Tuning a minibinder against an AMIN domain-containing protein

The surface this binder covers is a stretch of beta strands bordered by loops and a few helical residues, with hydrophobic side chains lying among polar and charged ones. It belongs to an AMIN domain-containing protein from Desulfobacterales, and the sequence used may represent just one domain. Every structure and every change in binding described here is predicted, not measured.

The target sequence is: MFTFSSIINEEAVMERSVWKNSKWVWLGMGIFLMMLTLWPAASQAFEIEIDVSPKVLNLSSNGQVVTVHTNIEYALVDVSSLYLDGVPISSWKSDDCGYFVAKFMMDDIKSLPLNIGEANIVKLVGLTTNGLAFWGEEAIQVILNPPKGK

The 77-residue starting binder is: DREAREEQRRILEEAVERFIEIVRERTKDPKLAERMIALVELFADHYRPKIESGQSLSPEAFRKILERMERMARRPV

Computed backbone of the complex, before any changes:
């Protein structure tokens, strides 16, 4: 006794049901395309180490520059691309190890939105001469202490 | 407060979109344009947490940040 034509109908319904889920296929394709578009761009930036002087920035001081020592080779840096928290580089040199040293005008750094009495993370960003983006971060302490007797 | 933070966030994101457009208009080399856009985004990423931390920037500080981003986007290539 074989009246399993209902089984055949269930298989046909399952096949059409899968086909009718075209929104699921389009959603999966959209996720796949998003992953493809993100992949090449995300691999271009790299982190470097930086060392910022002074470590304690007194907003009332008369310092001339903020100095950023790096571990990136001097010749690799596109100097015109360098910013510290959006402040453009003022001057630069190579250190004794051949690494890039950046200097920023103290007055420009003091005009940043710094949190007094706290550690403030400052971020150096730039490009290599070959066009790779790089960044480095370090915390500096910011204070506003006029000396007594001034 | 919450309203000031939301407004600063909205203005920052609108400004980033405009600065990216400026870079694309001024920079003929598409690889250089992509790299300059990455710099704009890296700079914006520095300030997004500061806005989100529950303390808005003063209006003067926020305006200076936007001015610095604009100068970065308009730098000579």

Each trial mutates the incumbent, the best design so far, and is compared with it. Mutations carry forward only when the variant becomes the new incumbent. Residues belong to the binder unless marked as the target's.

What happens with p.His46Arg/p.Met72Leu? The variant comes out behind in the prediction. It puts a long, positive side chain on helix 2 and a branched hydrophobic one on helix 3. Neither it nor the starting design docks in a reliable position, so there are no contacts to explain the loss.

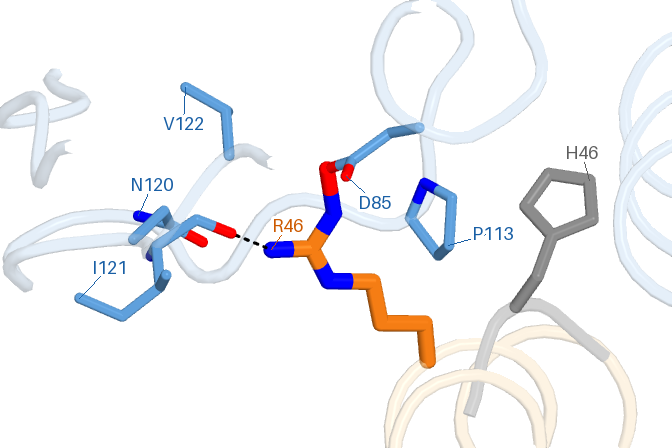
Position of p.His46Arg near target Asp85, Ile121 and Val122, with the old binder overlaid on the new pose (old side chain gray, new orange, target residues blue). These views use one predicted model apiece and draw its polar contacts as dashes; the description keeps to bonds found in a majority of the models.

How does p.Leu42Met fare on its own? Computed binding goes down. Methionine keeps this helix 2 position hydrophobic while trading a branched side chain for a more flexible one. With the docking uncertain on both sides of the comparison, the cause stays open.

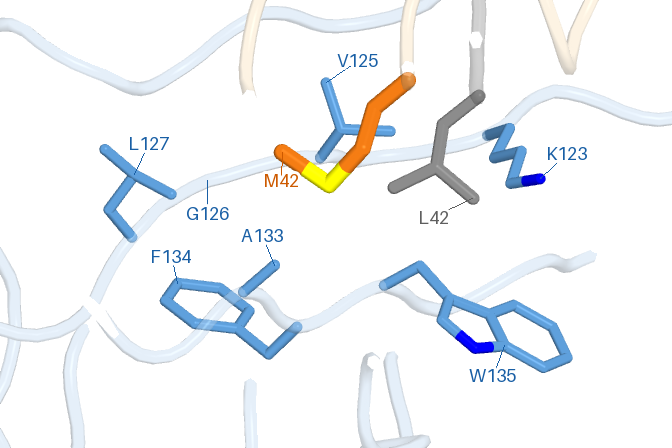
A close view of p.Leu42Met with target Lys123, Val125 and Trp135.

What about p.Ser56Asn/p.Met72Asp? This pair comes out ahead in the prediction and becomes the incumbent. The binder now has a credible docked position, in which Asn56, in a loop, brushes target Pro113 and Asn115, and Asp72, on helix 3, grazes target Tyr83 and Pro88. Small polar residues may suit these lightly touching spots, but the gain cannot be assigned to either one.

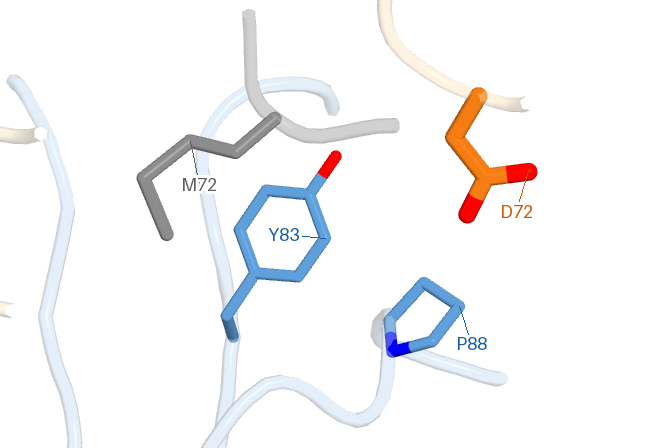
The p.Met72Asp site beside target Tyr83 and Pro88, with the old binder overlaid on the new pose.

Where does p.Leu42Phe/p.Met69Pro lead? Computed binding falls sharply. In the incumbent, Leu42 rests against target Ala45, Val125 and Trp135 and makes a backbone hydrogen bond with target Lys123, while Met69 lies on target Tyr83 and Gly86. The variant has no dependable placement. A rigid ring could crowd the first site, and proline, lacking a backbone NH, could disrupt helix 3.

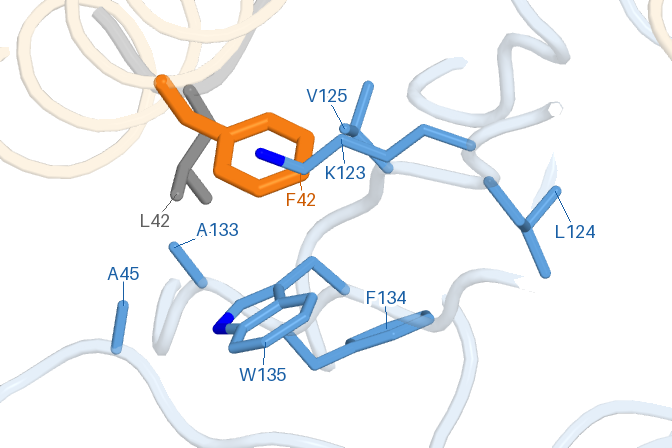
The p.Leu42Phe site with target Ala45, Val125 and Trp135, overlaid on the earlier pose.

What does p.His46Met/p.Ser58Asp do? It is expected to be a much weaker binder. His46 hydrogen-bonds to target Asp85 and also fits against target Ile121, Val122 and Lys123, whereas Ser58, in the loop, only skims target Pro113. Methionine cannot supply that hydrogen bond, a plausible reason the docking becomes uncertain, though the new charge at 58 may contribute.

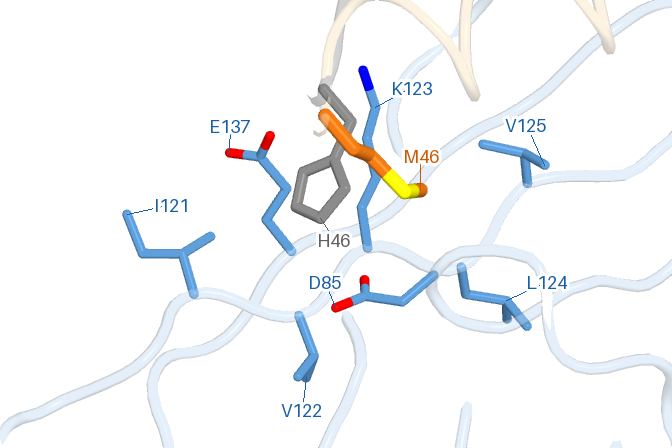
The p.His46Met site with target Asp85, Ile121 and Lys123, overlaid on the earlier pose.

Does p.Val16Leu make a difference? It comes out far behind in the prediction. Val16 sits on helix 1 and has no lasting contact with the target, yet adding one carbon leaves the binder without a convincing placement. The contacts do not explain this; altered packing between the binder's own helices is one possibility.

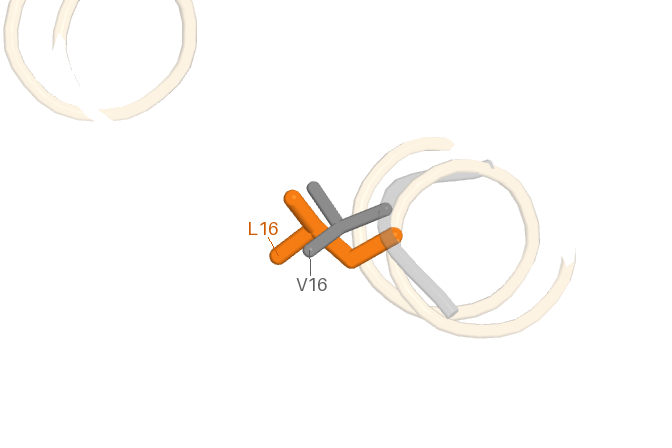
The p.Val16Leu site overlaid on the earlier pose, with no target residue close enough to draw.

What comes of p.Glu7Arg/p.Leu32Gln? Computed binding goes up, and both mutations join the incumbent. Neither position holds a steady contact with the target, before or after. The pair reverses a charge on helix 1 and makes a hydrophobic spot on helix 2 polar, so any benefit is presumably indirect, and the two shares cannot be separated.

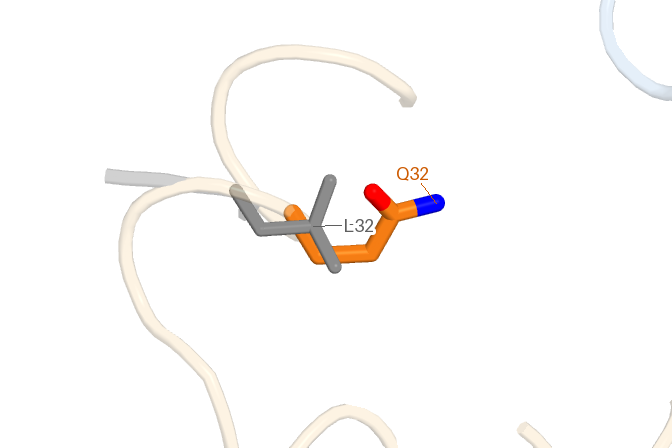
The p.Leu32Gln site, with the old binder overlaid on the new pose and no target residue in drawing range.

How does p.Arg35His compare? The prediction puts it well behind. Arg35, on helix 2, leans on target Leu127 and Gly131, and histidine leans on the same two. The contacts therefore leave the loss unexplained, although a stiff ring may be harder to accommodate there than a flexible chain.

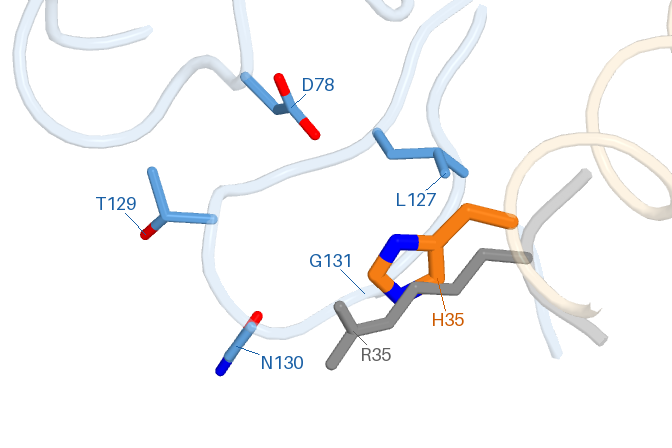
A close view of p.Arg35His with target Leu127, Asn130 and Gly131.

What is the effect of p.Leu39Val/p.Asn56Ser? Computed binding drops steeply, and the docking is no longer trustworthy. Leu39, on helix 2, spans target Ser81, Val125, Gly126 and Leu127, while Asn56 just reaches target Asn115. Valine may be too short to cover that largely hydrophobic patch, but undoing the earlier mutation at 56 could also matter.

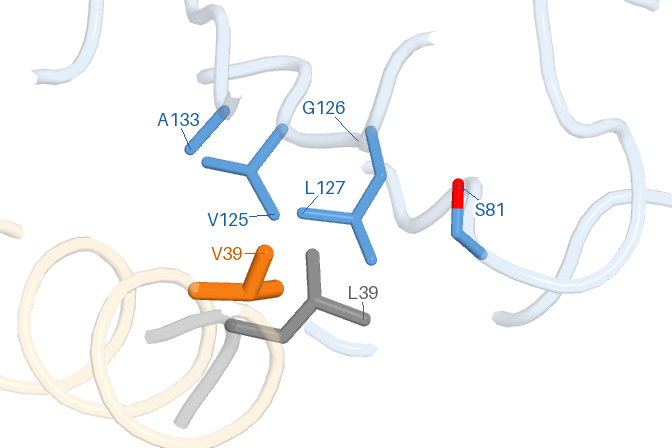
A close view of p.Leu39Val with target Ser81, Val125 and Leu127.

And p.Leu39Tyr/p.Lys50Glu? This variant is expected to bind far more weakly, with no reliable docked position. Tyrosine brings a bulky ring and a hydroxyl to the patch Leu39 covers. Lys50, also on helix 2, hydrogen-bonds to the backbone of target Ile121, and glutamate cannot act as a donor in its place. Either change could be responsible.

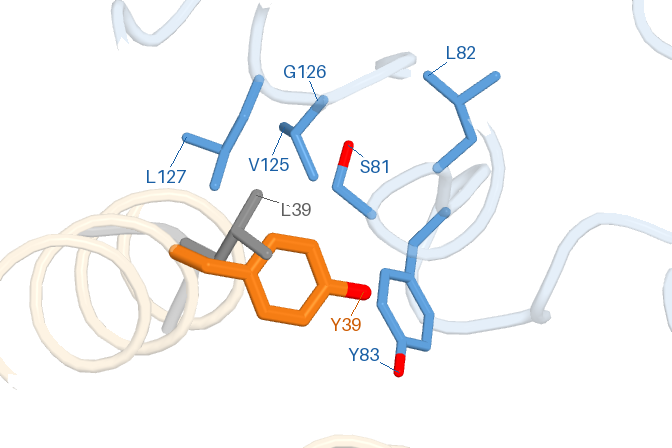
The p.Leu39Tyr site with target Tyr83, Val125 and Leu127, overlaid on the earlier pose.

How does p.Leu42Phe/p.Ala61Leu turn out? It lands far behind in the prediction. In this incumbent, Leu42 sits against target Val125, and Ala61, on helix 3, against target Pro113. Both mutations add bulk where the proteins already meet, which may be why the variant finds no clear fit.

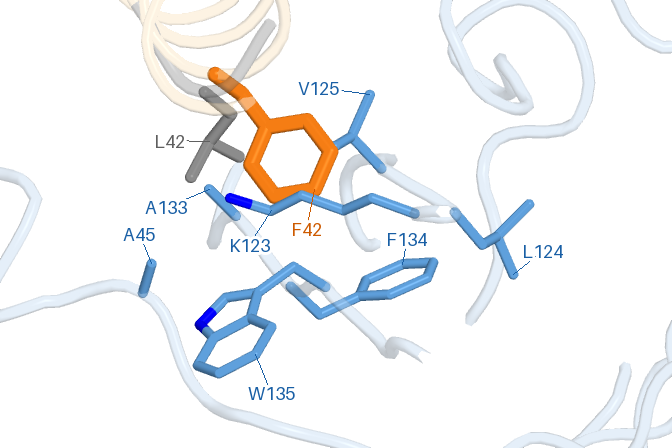
The p.Leu42Phe site with target Lys123, Val125 and Trp135, overlaid on the earlier pose.

What does p.Leu42Phe/p.Gln55Met bring? Computed binding goes down a long way, and the placement is again uncertain. Gln55 is a loop residue in only glancing contact with target Asn115, so suspicion falls on the ring replacing Leu42 against target Val125. Phe42 now features in three large losses, though never alone.

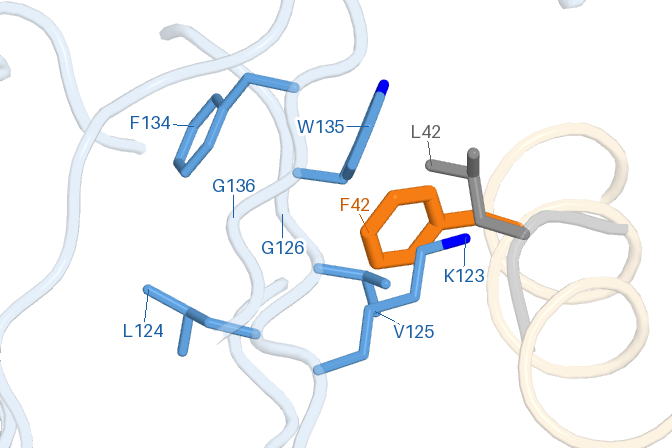
The p.Leu42Phe site with target Val125, Phe134 and Trp135, overlaid on the earlier pose.

What happens with p.Arg35Gly? It is expected to be a much stronger binder and takes over as the incumbent. Where arginine pressed on target Leu127 and Gly131, glycine makes only faint contact with those two and target Ala133. Glycine usually destabilizes a helix, but removing the side chain may let helix 2 settle more comfortably on the target. Since histidine, also smaller than arginine, does badly, this is no simple trend with size.

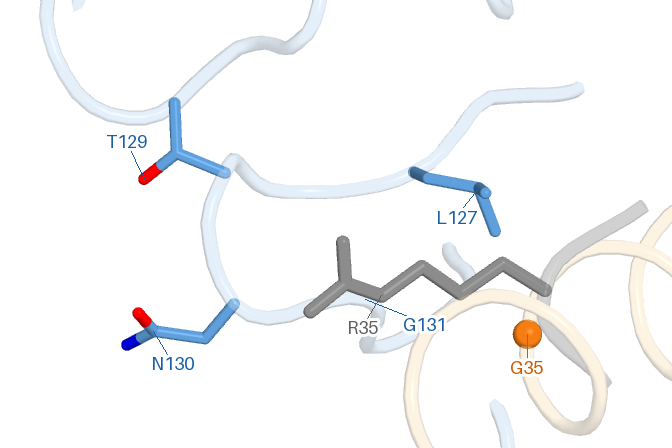
A close view of p.Arg35Gly with target Leu127, Asn130 and Gly131.

Where does p.Val16Leu/p.Ile65Ala end up? Far behind in the prediction, and without a dependable docking. Ile65, on helix 3, nestles against target Gly86, Leu112 and Pro113, and alanine would give up much of that hydrophobic surface. However, Leu16 has already been costly alone, so the loss cannot be pinned on position 65.

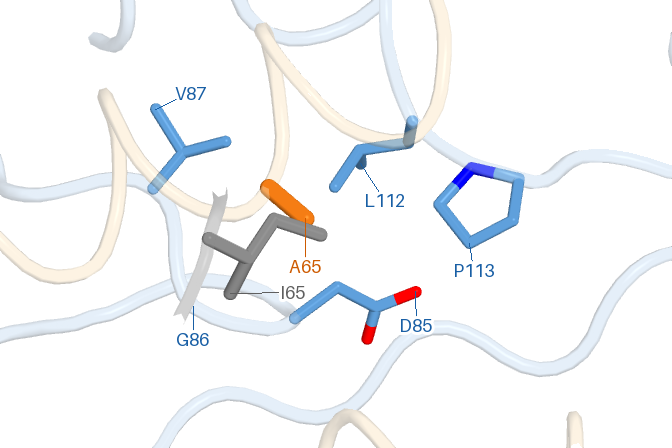
The p.Ile65Ala site with target Gly86, Leu112 and Pro113, overlaid on the earlier pose.

What does p.Val16Leu do alone in this incumbent? Computed binding goes down, though less severely than before. Neither valine nor leucine has a steady contact with the target, which again suggests an effect within the binder. The milder loss also implies that Ala65 adds to the damage in the previous trial.

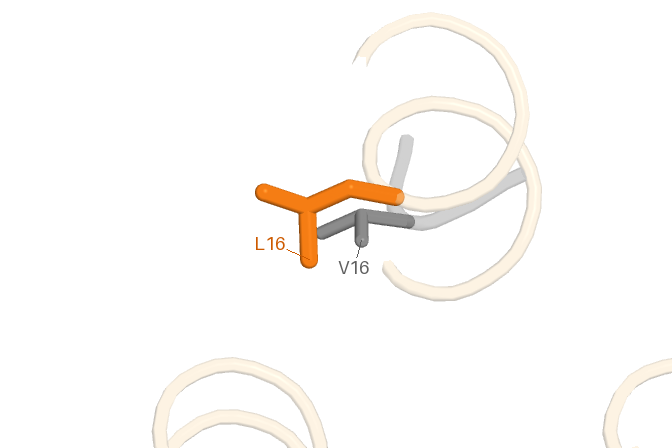
A close view of p.Val16Leu, with no target residue near enough to appear.

How does p.His46Tyr/p.Asp72Tyr fare? It is expected to be a far weaker binder, and its position on the target becomes unclear. His46 hydrogen-bonds to target Asp85, and in this incumbent Asp72 hydrogen-bonds to target Tyr83. Tyrosine can form such bonds too, but its hydroxyl sits much farther from the backbone and may overshoot either partner.

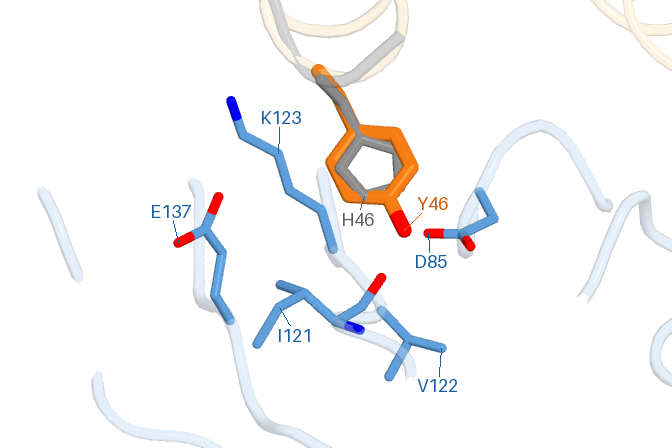
The p.His46Tyr site with target Asp85, Ile121 and Lys123, overlaid on the earlier pose.

What about p.His46Phe/p.Ile65Tyr? Computed binding falls heavily, and no credible docking remains. Phenylalanine keeps a ring at 46 but has no donor for target Asp85. Tyrosine may be too large for the space Ile65 fills beside target Gly86, Leu112 and Pro113. The trial cannot tell these explanations apart.

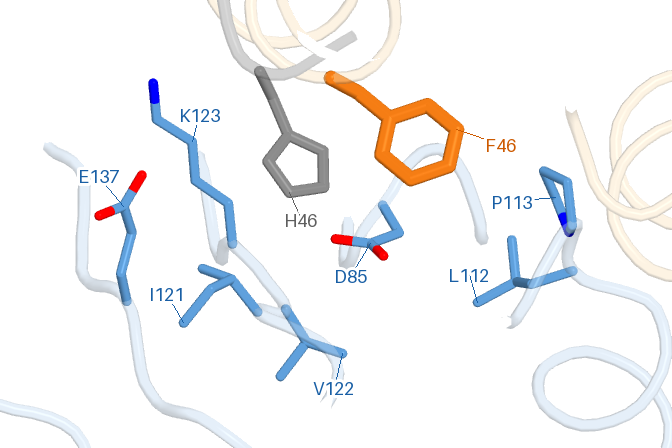
The p.His46Phe site with target Asp85, Val122 and Lys123, overlaid on the earlier pose.

Does p.Lys31Thr/p.Met36Ile change anything? The pair comes out behind in the prediction. Before and after, position 31 brushes target Asn130 and Gly131, and position 36 brushes target Leu127, so the contacts offer no explanation. Both new side chains branch close to the backbone, which may suit helix 2 less well.

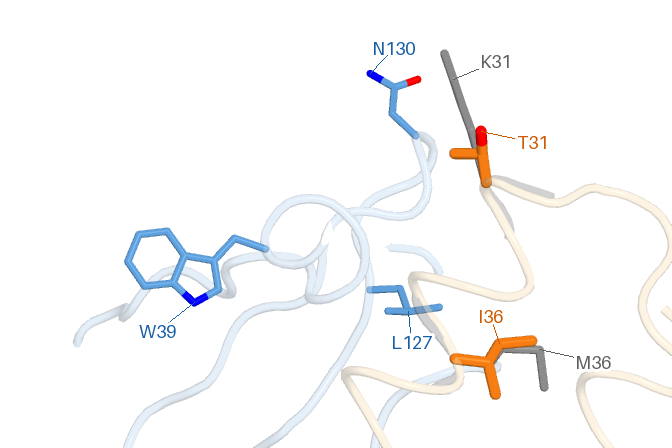
The p.Lys31Thr/p.Met36Ile sites with target Trp39, Leu127 and Asn130.

What follows from p.Lys31Phe/p.Leu42Trp? The variant is expected to bind much more weakly and cannot be placed reliably. Lys31 only grazes target Asn130 and Gly131, but Leu42 fits among target Ala45, Lys123, Val125 and Trp135, with its backbone hydrogen bond to target Lys123. Tryptophan probably overfills that site, although Phe31 may share the blame.

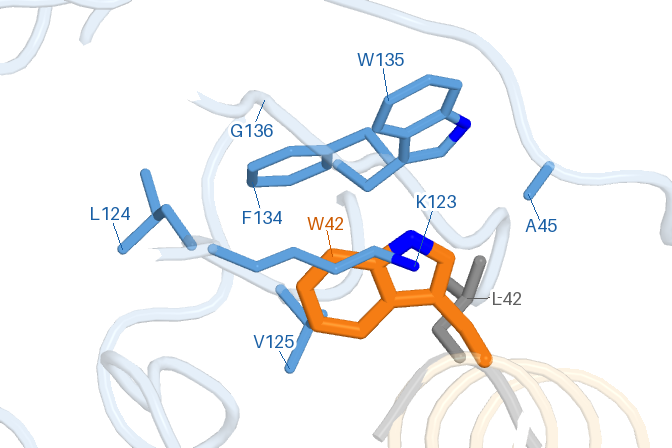
The p.Leu42Trp site with target Ala45, Val125 and Trp135, overlaid on the earlier pose.

The best design overall carries p.Glu7Arg/p.Leu32Gln/p.Arg35Gly/p.Ser56Asn/p.Met72Asp. It comes out far ahead of the start in the prediction, and its interface is modelled with confidence.

Its sequence is: DREARERQRRILEEAVERFIEIVRERTKDPKQAEGMIALVELFADHYRPKIESGQNLSPEAFRKILERMERDARRPV

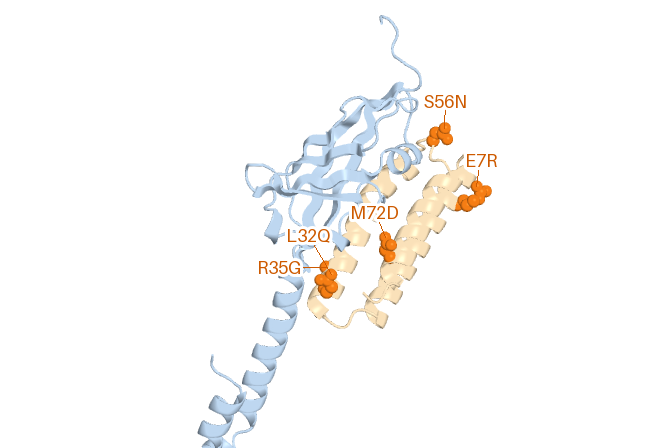
The whole final complex, with the target pale blue, the binder pale orange and side chains that differ from the start as orange spheres.

So what does this target want? On helix 2, the predictions favor medium-sized, branched hydrophobic side chains: Leu39 against target Tyr83, Val125, Gly126 and Leu127, and Leu42 against target Ala45, Lys123, Val125 and Trp135. They favor a compact hydrogen-bonding ring at 46, where histidine pairs with target Asp85, and glycine at 35, the only gain traced to a single mutation. Phe43 on target Gly86, Tyr47 bonded to the backbone of target Asp85, and Leu57 on target Pro113 also carry the interface, though none is varied here.

On helix 3, the favored arrangement has hydrophobic Ile65 on target Gly86, Leu112 and Pro113, Arg68 lying along target Pro88, and Met69 on target Tyr83, which short, polar Asp72 reaches with a hydrogen bond.

The predictions argue against aromatic rings at 39, 42 and 65, shortening 39 or 65, replacing His46 and putting proline in helix 3, though that evidence comes from paired mutations. Single mutations speak more directly: avoid histidine at 35 and leucine at 16, even though position 16 has no steady contact with the target.